# Substitutions in a nanobody against a Gemmiger DUF3846 protein

The target is a DUF3846 domain-containing protein from Gemmiger.

Target sequence: MNQNGEIRVLYVQPGKYPEEIKIPNTLETFQKYVCGSIESVRLDRDAYIICNDEGKLLPLPPNRLYGPTDFFAGPFLICGDGGEDLISLTDSQITKYEKKYHSPLIFLELYPKPITLKCTLELYAKCRGEEHQHDTQENEHDER

Starting nanobody (VHH), numbered sequentially along the chain: EVQLVESGGGLVQAGGSLRLSCVASGITLSGRLLAWYRQPPGNERDWVATIFFGVTGYADSVKGRFTVSRDNAKNTLYLQMNSLEPEDTATYYCWDQRAQIWGQGTLVTVSS

This is the structural model for those sequences.
């Protein structure tokens, strides 16, 4: 695939920081990354979010907020608005949107309004890990 | 009052071409996932083609012969159908995913 066949986007997954990736600009790729049927939501004048249109019904895990009363379920992509095409994000857009969606969220309540806590990767993993009865793996090393 | 209105169907000989149009009102087509489906007589509705921004997908049976496109300025979805075969005879519908609405359909009859 040549350079014109890929676009630079942000990939936002539940429990993770946004990740800059390059992906083919194809229906199959968008469906793969959002784990199903795709939908677009305008983020601002210059960008769209591509997300799963059935994410809440499946369900996929809640990911990030969408306005004061709604949320995205499952992974989503942030892409540039080229008018008739989706295009690469600019460096300034990458910086802006990574900051906007930086922190993963723990959802305490989904309806009628989401109630959330911003969290670190470690806290998110701990909350999820408590669902999987861990035996003894405490003596992992502490140095970083 | 979202409406989709198909047109351009008719009778055509095998090997011929037709261009279908789907004019939208009450919504703006840009940014939406749009599709063409067809329902052969006595059969279920089958997927034909999808367009999402500048990317498209096609059913194997029409790939290389049909082209979906969109004119955002005219708020219109198109299906260019070339090398038509009798098996393409069907009522053709446009579909908007976000609103979950269908047009009324336009009949295409391909004679042998």
């Amino acid at each position: 695939m040549n350079q014109n066949g890929e676009i630079r986007v942000l990939y936002v997954q539940p429990g993770k920081y946004p990740e800059e990736i390059k992906i083919p600009n194809t229906l199959e790729t968008f469906q793969k990354y959002v784990c199903g049927s795709i939908e677009s939501v305008r983020l601002d004048r210059d960008a769209y979010i591509i997300c799963n249109d059935e994410g809440k019904l499946l369900p996929l895990p809640p990911n990030r907020l969408y306005g004061p009363t709604d949320f995205f379920a499952g992974p989503f992509l942030i892409c540039g608005d080229g008018g008739e095409d989706l295009i690469s994000l600019t460096d300034s857009q990458i910086t802006k949107y990574e900051k906007k969606y930086h922190s993963p969220l723990i959802f305490l309540e989904l309806y009628p309004k989401p109630i959330t806590l911003k969290c670190t990767l470690e806290l998110y993993a701990k909350c999820r890990g408590e669902e999987h009865q861990h035996d003894t793996q405490e003596n992992e090393h502490d140095e970083r | 009052e979202v409406q989709l209105v198909e047109s351009g169907g008719g009778l055509v000989q095998a090997g011929g071409s037709l261009r279908l149009s789907c004019v939208a009102s009450g919504i703006t087509l840009s940014g939406r996932l749009l599709a063409w489906y067809r329902q052969p007589p006595g059969n279920e509705r089958d997927w034909v083609a999808t367009i999402f921004f500048g990317v498209t997908g096609y059913a194997d049976s029409v790939k290389g012969r049909f082209t979906v496109s969109r004119d955002n300025a005219k708020n219109t979805l198109y299906l260019q159908m070339n090398s038509l075969e009798p098996e393409d005879t069907a009522t053709y519908y446009c579909w908007d995913q976000r609103a979950q609405i269908w047009g009324q359909g336009t009949l295409v009859t391909v004679s042998s």

All structures and outcomes are computed rather than measured, with each effect drawn from a comparison of predicted interfaces.

## F53L

Replacing F53 in the binder's CDR2 with leucine is computed to be strongly unfavorable against the reference, meaning the best design so far, here the starting nanobody. F53 rests against target S40, Y48, D85 and L86, whereas the variant cannot be placed reliably on the target. Leucine is also hydrophobic, so the site may need the breadth of a flat ring.

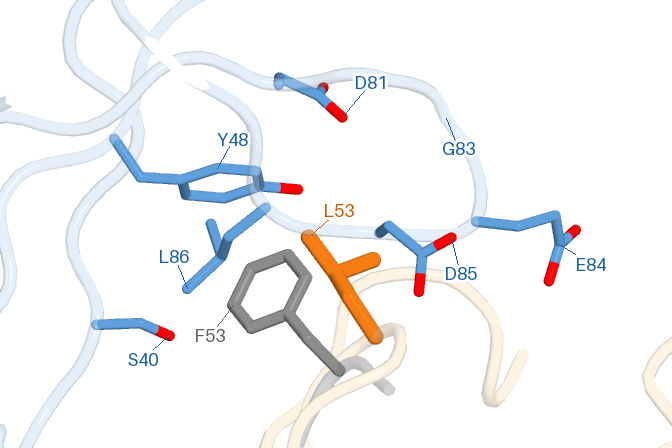
F53L near target S40, Y48, D85 and L86, with the old side chain in gray, the new one in orange and target residues in blue. These views use one predicted model apiece and draw its polar contacts as dashes; a bond that most other predictions lack is treated as absent in the text.

## G57M

G57M, also in CDR2, is computed to be unfavorable. The glycine only grazes target L27, and with methionine the predicted binding arrangement becomes uncertain. A long side chain may not fit here, though so faint a contact explains little.

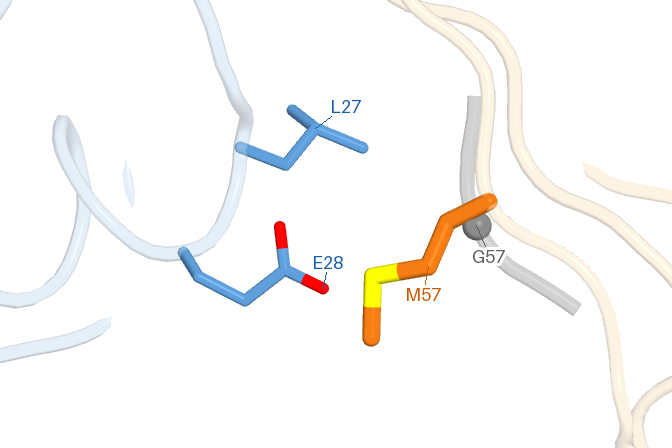
Binder substitution G57M with target L27 and E28.

## T50Y

Tyrosine in place of CDR2 residue T50 is computed to be highly unfavorable. The compact threonine sits against target L27, and the variant has no dependable docked structure. A plausible reading is that the much larger ring crowds L27.

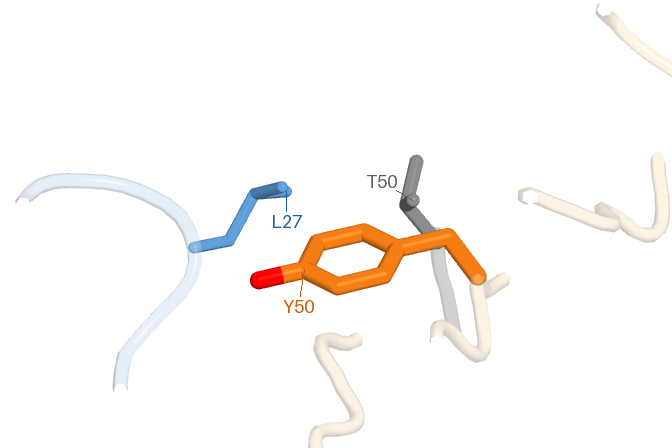
Binder substitution T50Y beside target L27.

## F52H

The CDR2 substitution F52H is computed to be unfavorable by a wide margin. F52 nestles among target L27, F30, I38, S40 and I50, a mostly hydrophobic patch formed by helix and strand residues. With histidine, the prediction does not settle on a binding mode. Its smaller, polar ring probably suits these nonpolar side chains poorly.

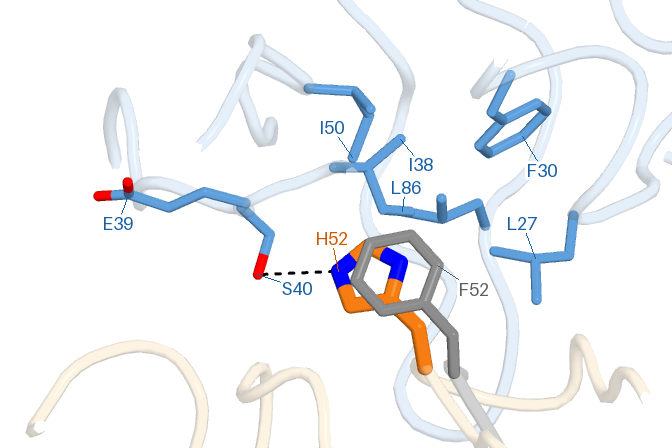
F52H among target L27, F30, I38, S40 and I50.

## R32P

In CDR1, R32P is computed to be strongly unfavorable. R32 has no persistent contact with the target, so direct interactions do not explain why the variant's placement becomes unreliable. Proline restricts the backbone and removes its amide hydrogen. This could distort the neighboring binder residues G31, whose backbone hydrogen-bonds to target S40, and L33, which leans on target I38.

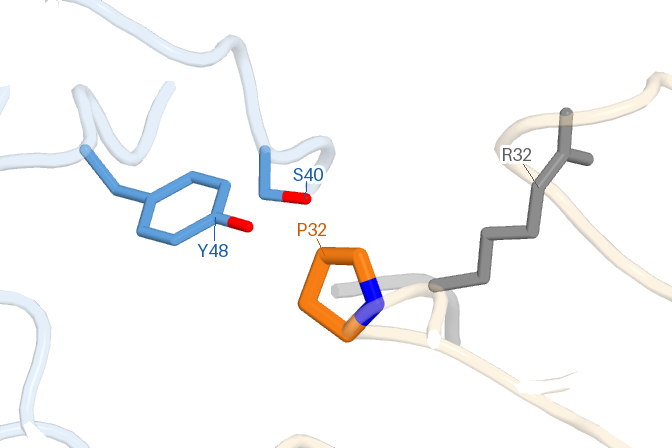
R32P shown with target S40 and Y48.

## T56L

Changing CDR2 residue T56 to leucine is computed to be very unfavorable. The threonine only brushes target L27, and the variant yields no trustworthy complex. That marginal contact does not account for so large an effect; threonine may instead help to maintain the shape of CDR2.

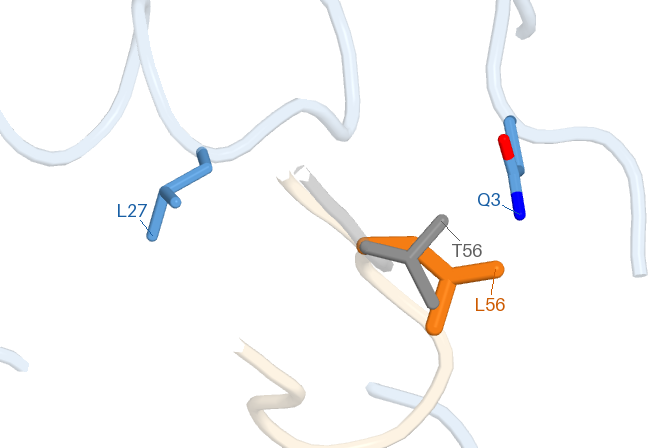
T56L shown with target Q3 and L27.

## F53H

Histidine at binder position 53 is computed to be strongly unfavorable. The packing of F53 against target S40, Y48, D85 and L86 gives way to an uncertain binding mode. Histidine keeps a flat ring, which suggests that shape is insufficient without the size or nonpolar character of phenylalanine.

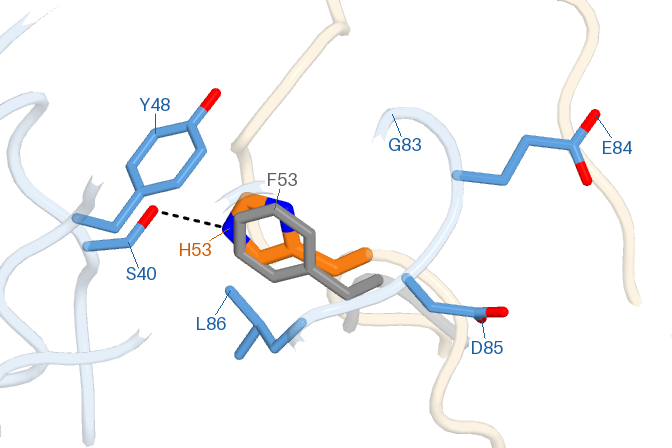
F53H near target S40, Y48, D85 and L86.

## F52V

The F52V variant is computed to be highly unfavorable. It cannot be docked with confidence, so its contacts are unknown. Valine is nonpolar but probably too short to span target L27, F30, I38, S40 and I50 as the phenyl ring does.

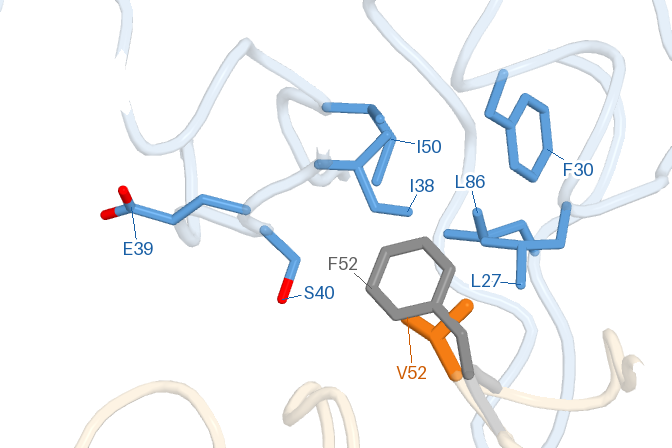
F52V among target L27, F30, I38, S40 and I50.

## F52Y

F52Y, which adds a hydroxyl to the same ring, is computed to be strongly unfavorable. No reliable arrangement replaces the fit of F52 against target L27, F30, I38, S40 and I50. The patch may offer the hydroxyl neither room nor a hydrogen-bond partner, making it costly to bury.

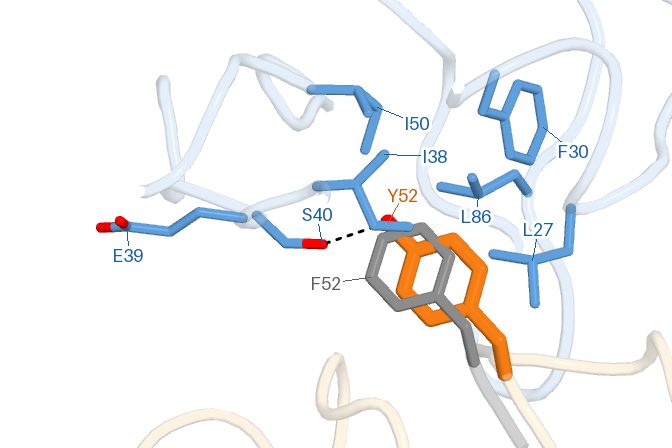
F52Y with target L27, F30, I38, S40 and I50.

## R98L

In CDR3, R98L is computed to be unfavorable. R98 hydrogen-bonds to both the backbone and the side chain of target S40, while the variant's position on the target is unresolved. A leucine side chain cannot form these bonds, which likely accounts for the setback.

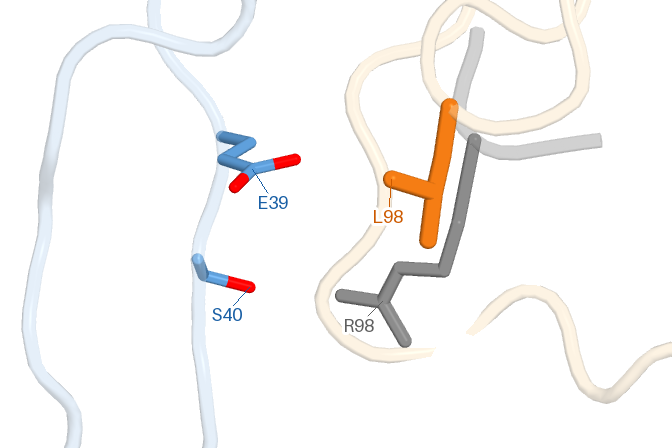
R98L beside target E39 and S40.

## F53N

Asparagine in place of binder F53 is computed to be very unfavorable, and the starting design remains the reference. The variant has no convincing placement, and a small polar amide is unlikely to reproduce the ring's packing against target S40, Y48, D85 and L86. Together with leucine and histidine, it points to a need for a large, nonpolar aromatic side chain.

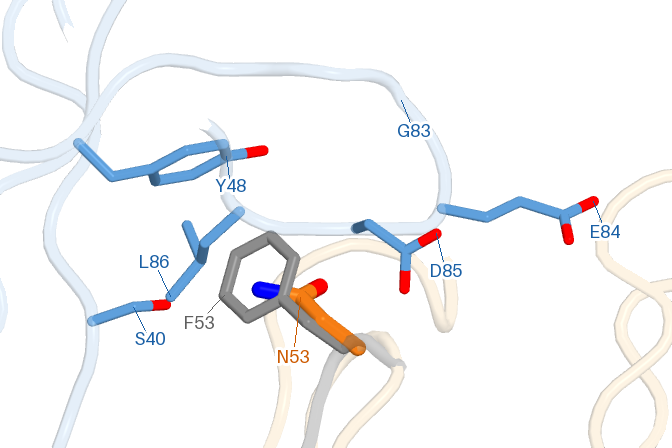
F53N, with the variant laid onto the reference pose, near target S40, Y48, D85 and L86.

## Q97K

The CDR3 substitution Q97K is computed to be favorable, and this variant becomes the reference. Q97 hydrogen-bonds to target D53 and to the backbone of target I38. K97 keeps the backbone bond, forms a salt bridge with D53 and adds a hydrogen bond to target S37. Next door, binder R98 gains a salt bridge with target E39. The benefit plausibly comes from matching positive charge to this acidic area while still donating hydrogen bonds.

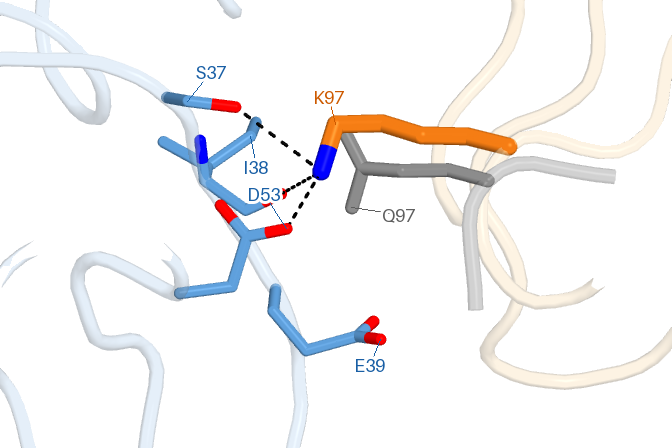
Q97K with target S37, I38, E39 and D53.

## S30Y

Added alongside K97, the CDR1 substitution S30Y is computed to be strongly favorable. S30 makes no lasting contact with the target. Y30 lies against target Y48, D81, G83 and E84, and hydrogen-bonds to D81 and the backbone of G83. The binder's framework also gains hydrogen bonds, from R70 to the backbone of target E84 and from N72 to that of target G83.

Tyrosine appears to bridge a gap that serine cannot, offering a ring for packing and a hydroxyl for polar contacts, and it may steady this target loop against the framework. The reference now carries Y30 and K97.

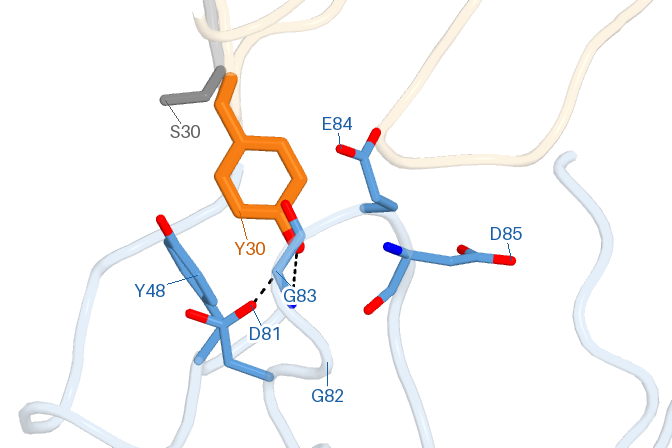
S30Y near target Y48, D81, G83 and E84.

## F52L

Leucine at binder position 52 is computed to be highly unfavorable against the updated reference. There, F52 contacts target L27, F30, I38, E39, S40 and I50, of which L52 retains only S40.

Other contacts shift as well. Binder F53 leaves target S40 and picks up G83 and E84, and binder K97 gains packing against target D53. Target E84 loses its packing with binder Y30 and its backbone hydrogen bond with binder R70. The new contacts apparently cannot make up for vacating the hydrophobic patch. As with histidine, valine and tyrosine, the result suggests a site closely fitted to phenylalanine.

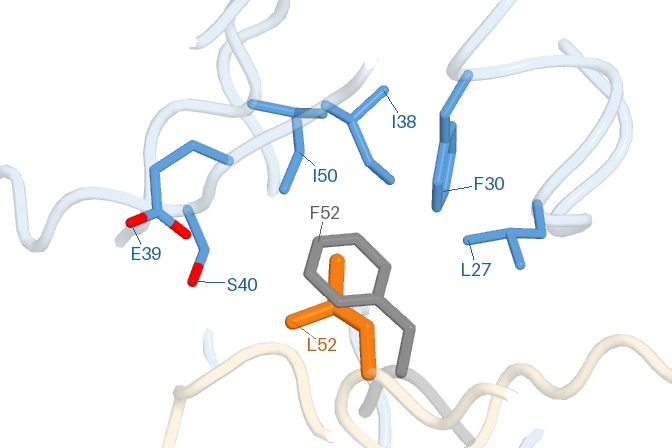
F52L among target L27, F30, I38, E39, S40 and I50.

## G54Y

G54Y in CDR2 is computed to be unfavorable by a large margin. The backbone of G54 hydrogen-bonds to target D85, whereas Y54 merely rests against that residue. Binder N72 also loses its hydrogen bonds to target E84 and the backbone of target G83. Glycine probably permits a close approach or a backbone turn that a bulky side chain disrupts.

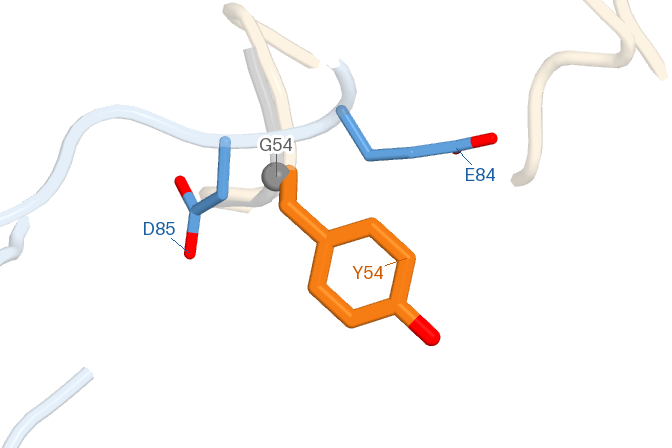
G54Y beside target E84 and D85.

## K97N

Exchanging binder K97 for asparagine is computed to be unfavorable, so lysine stays. N97 hydrogen-bonds to target D53, but the salt bridge is gone, as are the bonds to target S37 and the I38 backbone. With the earlier glutamine comparison, this suggests that both reach and positive charge matter here.

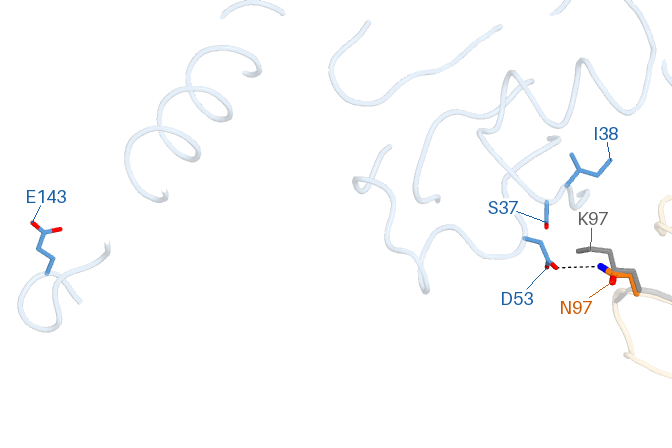
K97N with target S37, I38 and D53.

## R98D

The charge reversal R98D in CDR3 is computed to be strongly unfavorable. R98 forms a salt bridge with target E39 and hydrogen-bonds to the backbone and side chain of target S40. D98 loses all of these and puts a negative charge near E39. Repulsion may explain why the penalty exceeds that of neutral leucine, although the two variants are compared with different references.

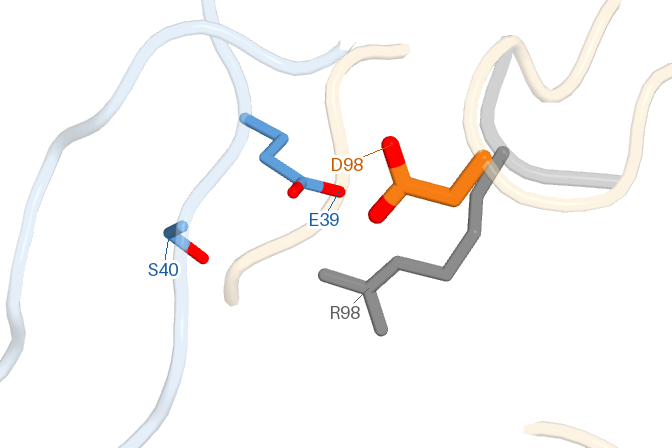
R98D beside target E39 and S40.

## V55P

Proline in place of CDR2 residue V55 is computed to be favorable and is carried forward. P55 sits against target N25, T26 and L27 just as valine does, while binder F53 loses its packing against target D85. These contacts do not explain the gain. One possibility is that proline holds the CDR2 turn in a shape suited to the target.

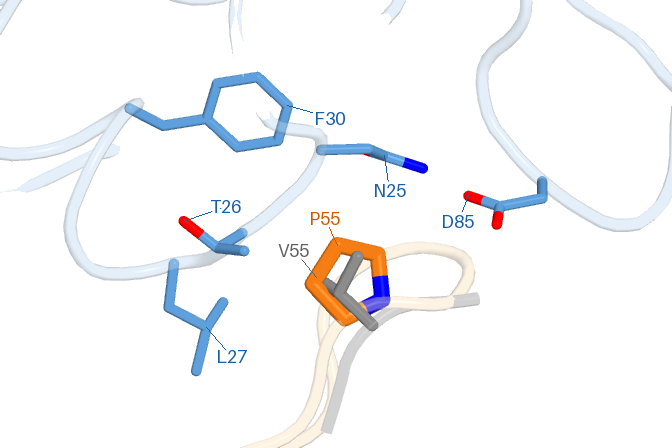
V55P near target N25, T26 and L27.

## The design with S30Y, V55P and Q97K

The best design overall combines S30Y, V55P and Q97K. It is computed to be far more favorable than the starting nanobody, and its interface is predicted with confidence.

Final sequence: EVQLVESGGGLVQAGGSLRLSCVASGITLYGRLLAWYRQPPGNERDWVATIFFGPTGYADSVKGRFTVSRDNAKNTLYLQMNSLEPEDTATYYCWDKRAQIWGQGTLVTVSS

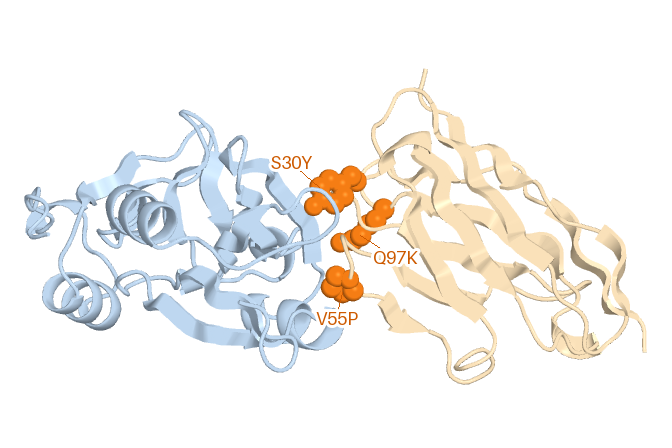
The whole final complex, with the target in pale blue, the binder in pale orange and the side chains that differ from the start as orange spheres.

## What this target wants from a binder

The predictions favor a CDR2 built around a pair of phenylalanines. Binder F52 covers the hydrophobic patch of target L27, F30, I38 and I50, and binder F53 lies against target S40, Y48 and L86. Compact residues are preferred around them: T50 against target L27, G54 with its backbone bonded to target D85, and P55 against target N25, T26 and L27.

Beyond this core, the predictions favor tyrosine at binder position 30, where it packs and hydrogen-bonds along target D81 to D85, supported by framework R70 and N72. In CDR3 they favor long, positive side chains, with K97 paired to target D53 and R98 to target E39, each also bonding to the target's strand backbone.

The substitutions predicted to weaken binding include every replacement tried for binder F52 or F53, even conservative ones, and the bulkier residues tried at binder positions 50, 54, 56 and 57. The predictions also argue against proline at binder position 32, neutral amides at 97, and a nonpolar or acidic side chain at 98.